Designing a minibinder for the UPF0147 protein ENI52_05330

The target is the UPF0147 protein ENI52_05330 from Thermoplasmata, possibly a single domain of it: MKDEDLKKVFKMLDELSNDISVPRNIRRKAEEAKNILTGKEEPIDVRIASIISMFEELLSDPNIPTHGRTAIYYIISSLDSLTTS

The starting binder is: SEFRRFIEEALEELRKSNGDIDKAVDKLIKEASDDESEKIREFKHVLKFMFKHFLKQIKNTSSSEKKREIKSQFTDEMYDSYFKVKKLAKKEQ

Predicted starting complex, target first:
Amino acid sequence: MKDEDLKKVFKMLDELSNDISVPRNIRRKAEEAKNILTGKEEPIDVRIASIISMFEELLSDPNIPTHGRTAIYYIISSLDSLTTS
Amino acid sequence: SEFRRFIEEALEELRKSNGDIDKAVDKLIKEASDDESEKIREFKHVLKFMFKHFLKQIKNTSSSEKKREIKSQFTDEMYDSYFKVKKLAKKEQ
């Protein structure tokens, strides 16, 4: 169940990283998050927390279009549900 | 539209309950959807984060004009989130 949930988050990140309609810095952060999620140097909970912190910081940018902000909320929410259950 | 009215009612519940996010989310979900799927439960979790962020933005501003802008942006984000959930629920089966 957790592995399927991680695959789903990875797909969300991949779709965001390839979404030309969002700013490049957001796409770059999504790609970075994919690399963090597949990394091996830290426990999965630490990696998830890092990604959540990264995307929460992005929400302070007023220039992100609505659908980009929505995608970020979904990613954060999905990751948080993996760590707080 | 009908969902916009539900958002307004949830915001009023949030105001009346002095910031009780759970009550606002429950009201919105009850009016906006049946209790059908894992996607609806995921939507509740997303909504809680969105309301939490909204309250943080409102708390950090004293300008009525900026508060109206924050509310408008929040409403747009809620619409987009709802549409996304409907598409994902259909896709996921």

All structures and binding effects described here are computed, not measured.

In the binder's third helix, M50 rests against target Y73. What follows from changing M to F at position 50? The substitution is predicted to be damaging, so the starting design remains the current lead. No reliable binding pose emerges, but a rigid ring may fit poorly where flexible methionine meets the tyrosine.

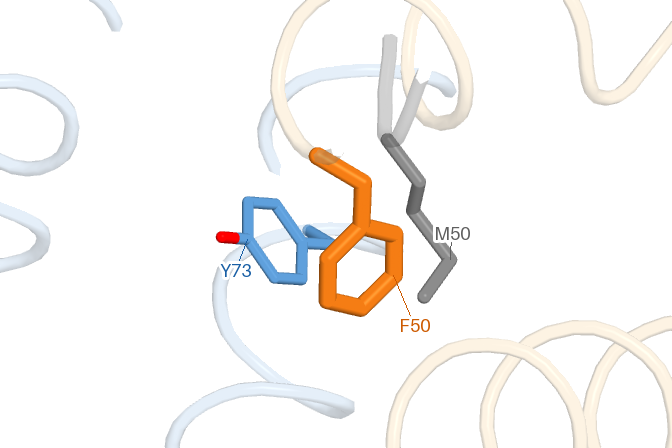
M to F at position 50 beside target Y73, with the old side chain gray, the new one orange and target residues blue. Only one of the repeated predictions is pictured each time, with dashes for its possible hydrogen bonds; only those that persist from model to model count as bonds in the text.

Binder E42 grazes target S77. In the fourth helix, binder E77 packs against target R69 and Y73 and forms a salt bridge with R69, while binder S81 brushes target T70 and Y74. What is the effect of E to V at position 42, E to N at 77 and S to A at 81? The design scores about level with the current lead and is not kept. Its placement is uncertain, so any offsetting gains and losses stay hidden.

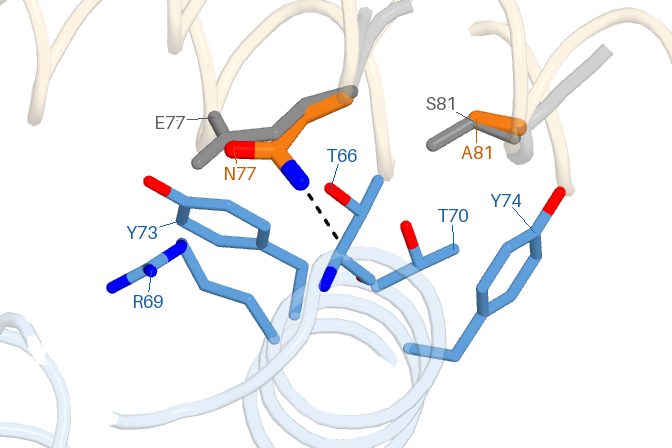
E to N at position 77 and S to A at 81, with target R69, T70, Y73 and Y74.

Binder Q73 just reaches target R69, the salt-bridge partner of binder E77. How does a design with Q to W at position 73 and E to R at 77 fare? It underperforms in silico and is dropped. There is no dependable pose, though facing R69 with another positive charge plausibly causes repulsion. The bulky tryptophan could also contribute.

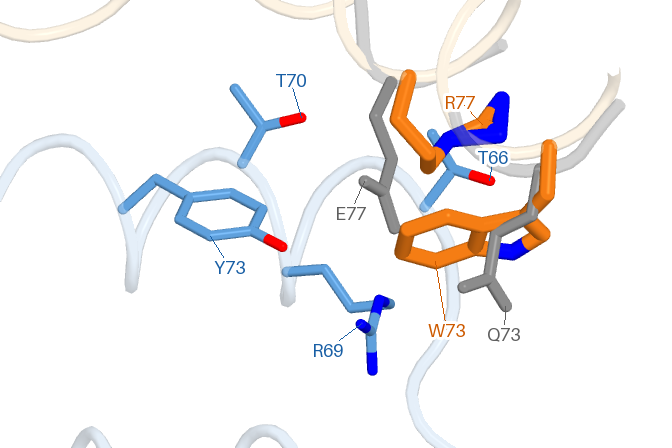
E to R at position 77 and Q to W at 73, laid onto the earlier pose, with target R69 and Y73.

Binder E42 hardly meets target S77, and binder F49 lies against target I76. What happens with E to L at position 42 and F to H at 49? Predicted binding is stronger, and this design becomes the current lead. L42 packs against target Y74, S77 and S78, and H49 against target Y73, I76 and S77, although binder K84 leaves target T70. Broader coverage of the target helix probably explains the gain, which cannot be assigned to either substitution alone.

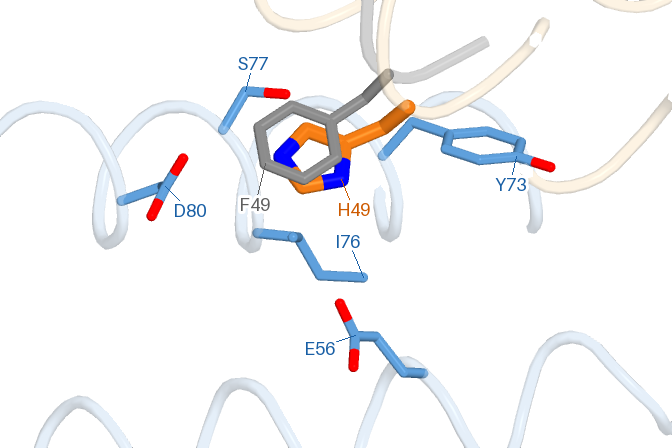
F to H at position 49, with target Y73, I76, S77 and D80.

Target Y74 is touched lightly by binder F43 and more fully by binder K84. What comes of F to H at position 43 with K to A at 84? The pair is predicted to be severely damaging and is discarded. The binder cannot be placed with confidence. Alanine may remove useful cover from Y74, and a more polar residue at 43 may disturb the binder's own packing.

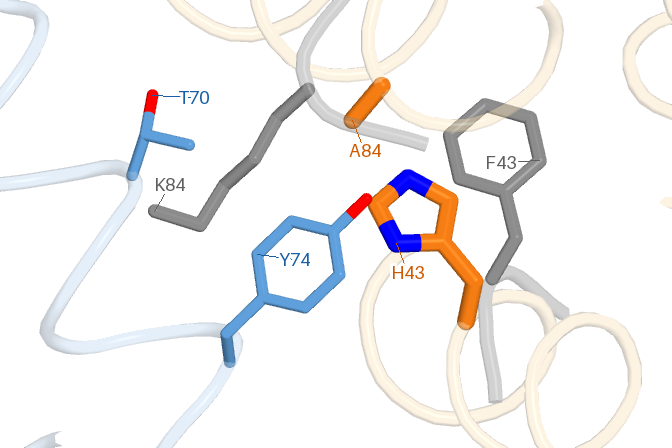
K to A at position 84 and F to H at 43, laid onto the earlier pose, with target T70 and Y74.

Binder H45 sits against target S81. How does H to R at position 45 affect the design? It is predicted to be advantageous and joins the current lead. Arginine keeps that contact. Elsewhere, binder E77 and S81 gain packing on target Y73 and Y74 respectively, while binder H53 loses its hydrogen bond to target Y73. A long, positive side chain likely suits the neighborhood of acidic target D80.

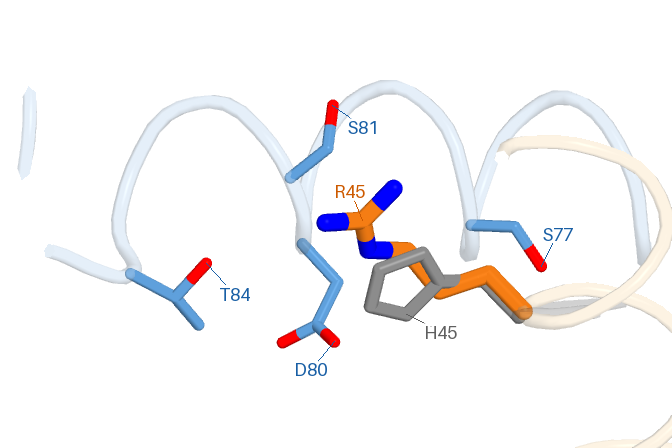
H to R at position 45, with target S77, D80, S81 and T84.

Binder Q57 skims target R69, and binder K84 now leans on target T70. Where do Q to N at position 57 and K to E at 84 leave the design? It scores below the current lead, which stands. N57 has no stable target contact and E84 only grazes target Y74, while binder E77 shifts its packing from target Y73 to R69. Both new side chains are shorter, so lost reach may be the cost.

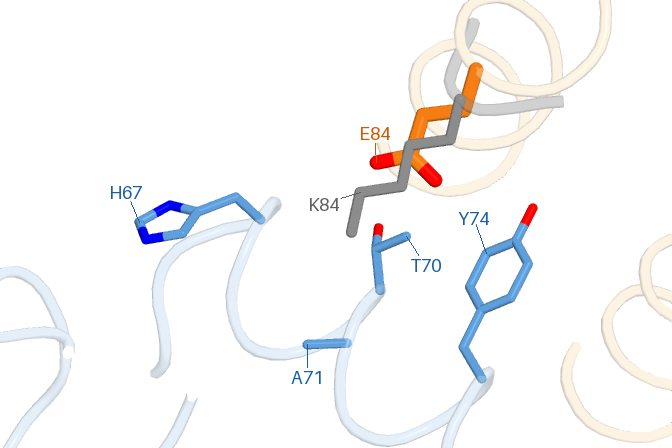
K to E at position 84, with target H67, T70, A71 and Y74.

Binder E38 lies near the like charge of target D5. Binder E77 pairs with target R69 and packs against Y73, and binder S81 meets target Y74 through packing and a backbone hydrogen bond. What about E to D at position 38, E to K at 77 and S to G at 81? Predicted binding is far weaker, and none is retained. No trustworthy pose is found. A positive charge again faces R69, and glycine may loosen the helix, but these effects cannot be separated.

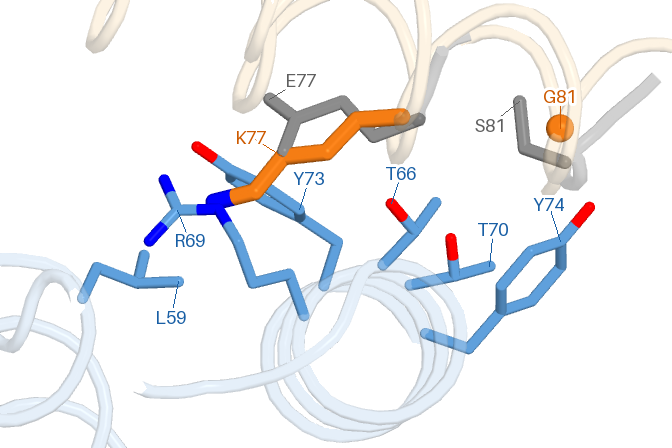
E to K at position 77 and S to G at 81, laid onto the earlier pose, with target R69, Y73 and Y74.

Binder M50 and E77 both touch target Y73, and E77 also pairs with target R69. What do M to I at position 50 and E to D at 77 do together? The design outperforms the current lead in silico and replaces it. I50 still packs against Y73, and D77 keeps both contacts while adding a hydrogen bond to Y73. Binder H49 gains a hydrogen bond to target D80, though binder H53, D80 and S81 lose some packing. The added polar bonds may account for the gain, and isoleucine may fit where phenylalanine was too bulky.

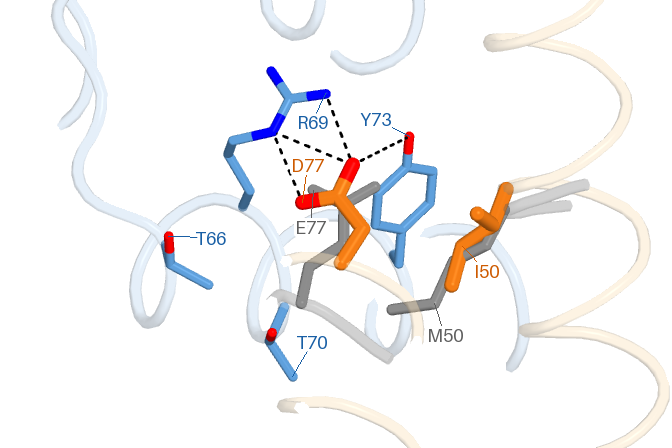
E to D at position 77 and M to I at 50, with target R69, T70 and Y73.

Binder V46 nestles against target Y73 and Y74 and makes a backbone hydrogen bond to target S77, while binder S81 makes one to target Y74. What results from V to F at position 46 and S to T at 81? They are predicted to weaken binding greatly and are set aside. F46 touches the same residues, but both hydrogen bonds disappear. Binder L42 leaves target S77, binder R45 loses a salt bridge to target D80, and binder E38 moves from target D5. The larger side chains may wedge the helices apart.

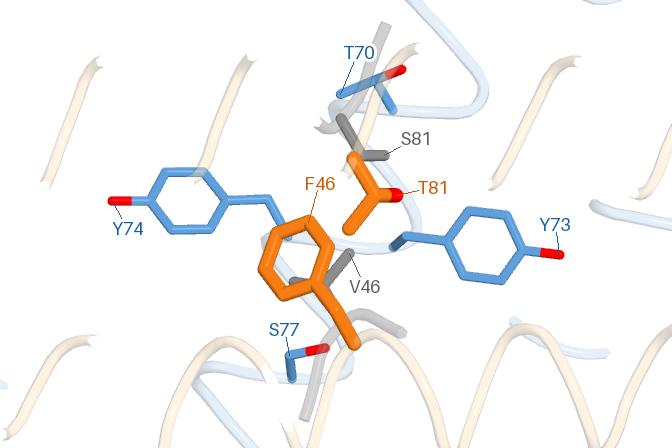
V to F at position 46 and S to T at 81, with target Y73, Y74 and S77.

Binder K52 forms a salt bridge with target E56, and binder K84 lies on target Y74. How do K to I at position 52 and K to E at 84 compare with the current lead? The pair scores below it and is not adopted. I50's neighbor I52 makes no lasting target contact. E84 packs against target T70 and Y74, but binder D80 loses its hydrogen bond to T70. Losing these polar interactions probably outweighs the extra packing.

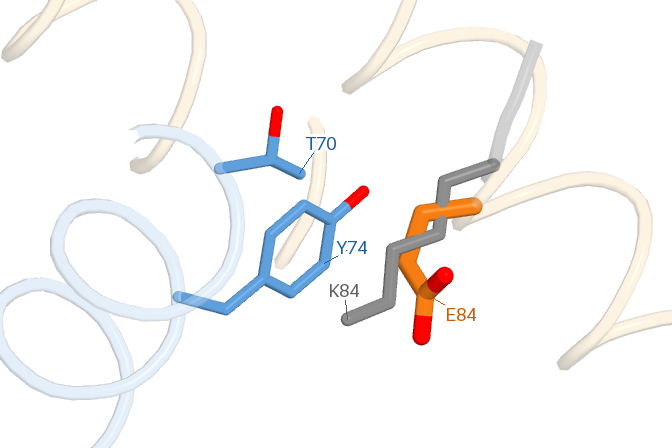
K to E at position 84, with target T70 and Y74.

Binder L42 covers target Y74, S77 and S78, and binder Q73 rests on target R69. What is the result of L to F at position 42 with Q to K at 73? The substitutions are predicted to be tolerated, without benefit, so the current lead stays. F42 covers the same patch, while K73 only skims target P62 and R69. Binder F43 and K84 gain contacts with target Y74, but binder V46, D80 and S81 lose contacts, and these shifts may cancel.

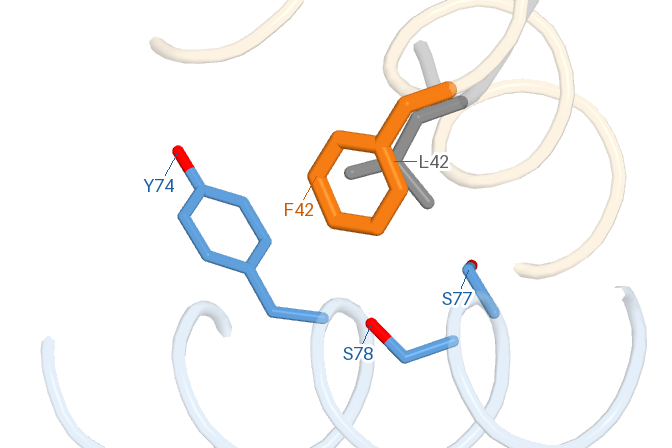
L to F at position 42, with target Y74, S77 and S78.

Binder S63 lies in a loop, with no steady target contact. What does S to D at position 63 do? Predicted binding is essentially unchanged, and the substitution is left out. Aspartate also stays clear of the target, which presumably explains the indifference.

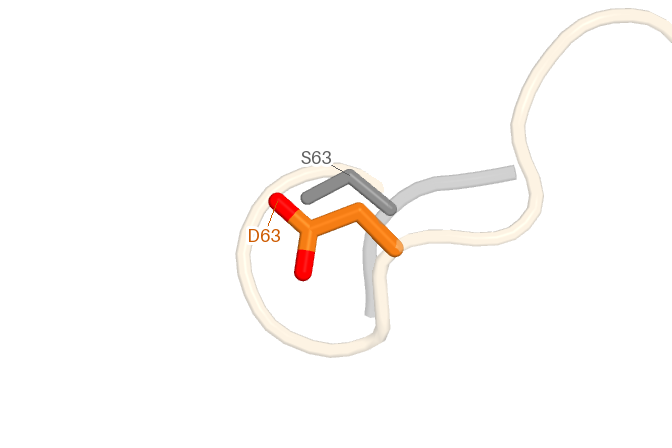
S to D at position 63, with no target residue close enough to draw.

Binder I40 and F83 make no persistent target contact, and binder V85 grazes target Y74. How does the design respond to I to V at position 40, F to K at 83 and V to F at 85? It scores above the current lead, and all three carry forward. V40 and K83 remain off the interface, and F85 still only brushes Y74. The contacts do not explain this gain.

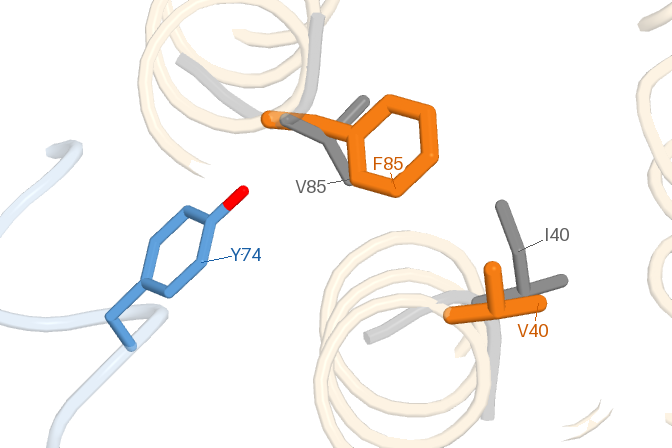
V to F at position 85 and I to V at 40, with target Y74.

Binder R45 pairs with target D80, packs against target S77 and S81, and hydrogen-bonds to target T84. Binder V46 meets target Y73, Y74 and S77. What follows R to E at position 45 and V to Y at 46? The design underperforms drastically in silico and is abandoned. Its pose is unresolved, but glutamate would be expected to repel D80, and tyrosine, like phenylalanine, may overfill the space at 46.

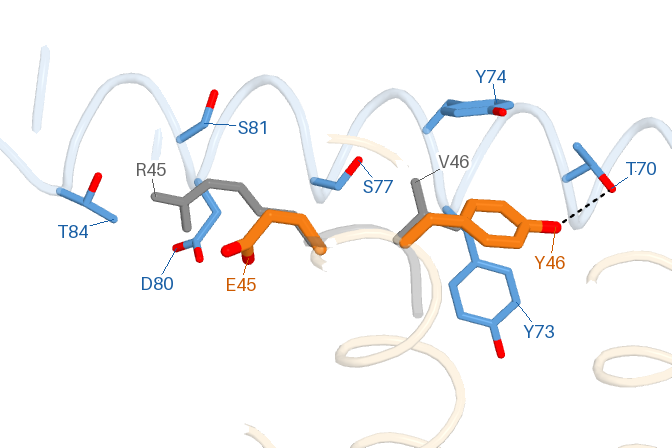
V to Y at position 46 and R to E at 45, with target Y73, Y74, S77 and D80.

Neither F6, in the binder's first helix, nor K39, in its third, steadily touches the target. What comes of F to L at position 6 and K to A at 39? Together they are predicted to strengthen binding, giving a new current lead. Both positions stay off the interface, yet binder H53 regains packing on target Y73, and target Y74 gains packing from binder L88 and a backbone hydrogen bond with binder F85. The effect seems indirect, perhaps a resettling of the binder's helices.

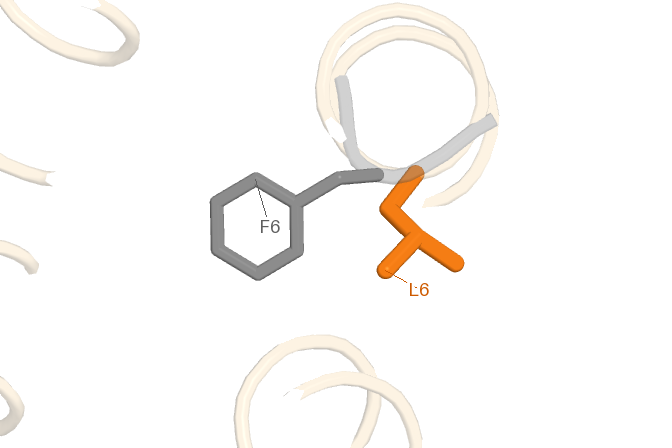
F to L at position 6, with no target residue close enough to draw.

Binder S81 makes a backbone hydrogen bond to target Y74. What happens with S to A at position 81 alone? The design scores about the same as the current lead, which is retained. Alanine preserves the bond, suggesting that the serine hydroxyl is dispensable. Binder D80 and K84 gain contacts around target T70 and H67, while binder D77 loses packing on target Y73.

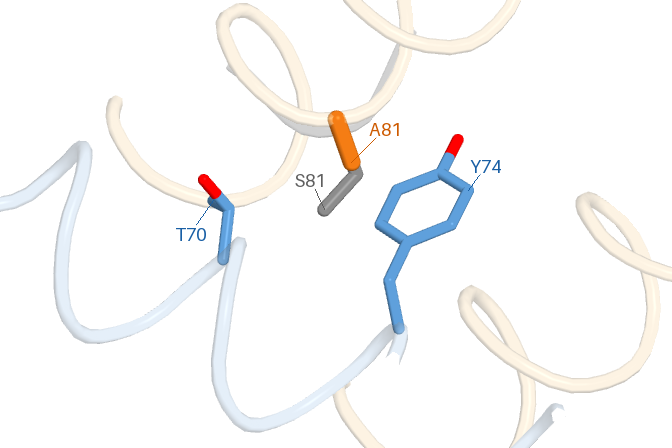
S to A at position 81, with target T70 and Y74.

Binder L42 lies across target Y74, S77 and S78, binder R45 engages target D80 and S81, and binder I50 touches target Y73. What do L to H at position 42, R to P at 45 and I to A at 50 bring? Predicted binding is much weaker, and the current lead holds. No convincing pose remains. Proline removes the salt bridge and probably distorts the helix, while the other substitutions may sacrifice hydrophobic packing.

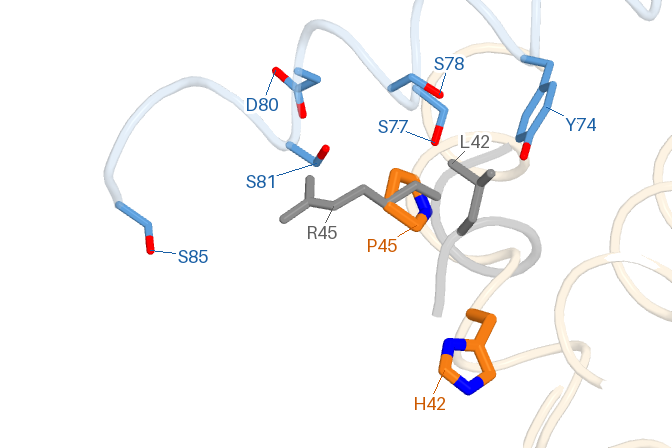
R to P at position 45 and L to H at 42, with target Y74, S77, S78, D80 and S81.

The best design is the one that introduces L6 and A39, and it also carries V40, L42, R45, H49, I50, D77, K83 and F85. Its predicted binding is far stronger than the starting design's, with a confidently modelled interface: SEFRRLIEEALEELRKSNGDIDKAVDKLIKEASDDESEAVRLFKRVLKHIFKHFLKQIKNTSSSEKKREIKSQFTDDMYDSYKKFKKLAKKEQ

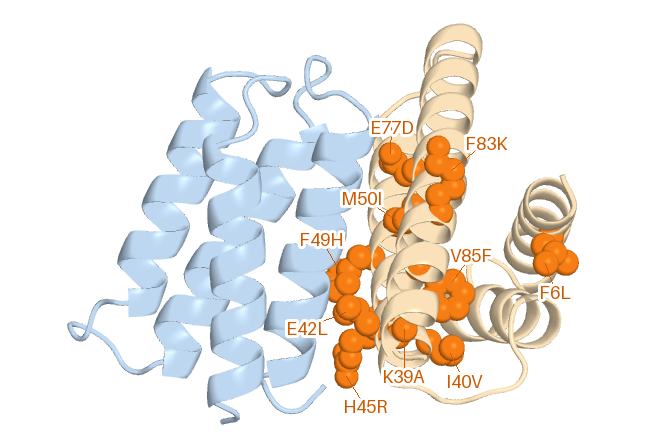
The whole final complex, with the target pale blue, the binder pale orange and side chains that differ from the start as orange spheres.

The predictions favor a binder whose third and fourth helices close around target Y73, Y74 and S77. On the third helix, they favor a sizeable hydrophobic residue such as leucine or phenylalanine at 42, compact valine at 46 and isoleucine at 50. R45 and H49 complement target D80 with a salt bridge and a hydrogen bond, while binder H53 covers target L59 and Y73.

On the fourth helix, they favor aspartate at 77 opposite target R69, serine or alanine at 81, and lysine at 84 over target T70 and Y74. Binder D80 engages target T66 and T70, and binder F85 and L88 extend the contact with Y74. Positions off the interface can matter too.

The predictions disfavor phenylalanine at binder position 50. They also argue against positive charge at 77, aromatic rings at 46, glutamate or proline at 45, glycine or threonine at 81, and replacing the lysine at 84, though these substitutions appear only alongside others, so their individual costs remain inferred.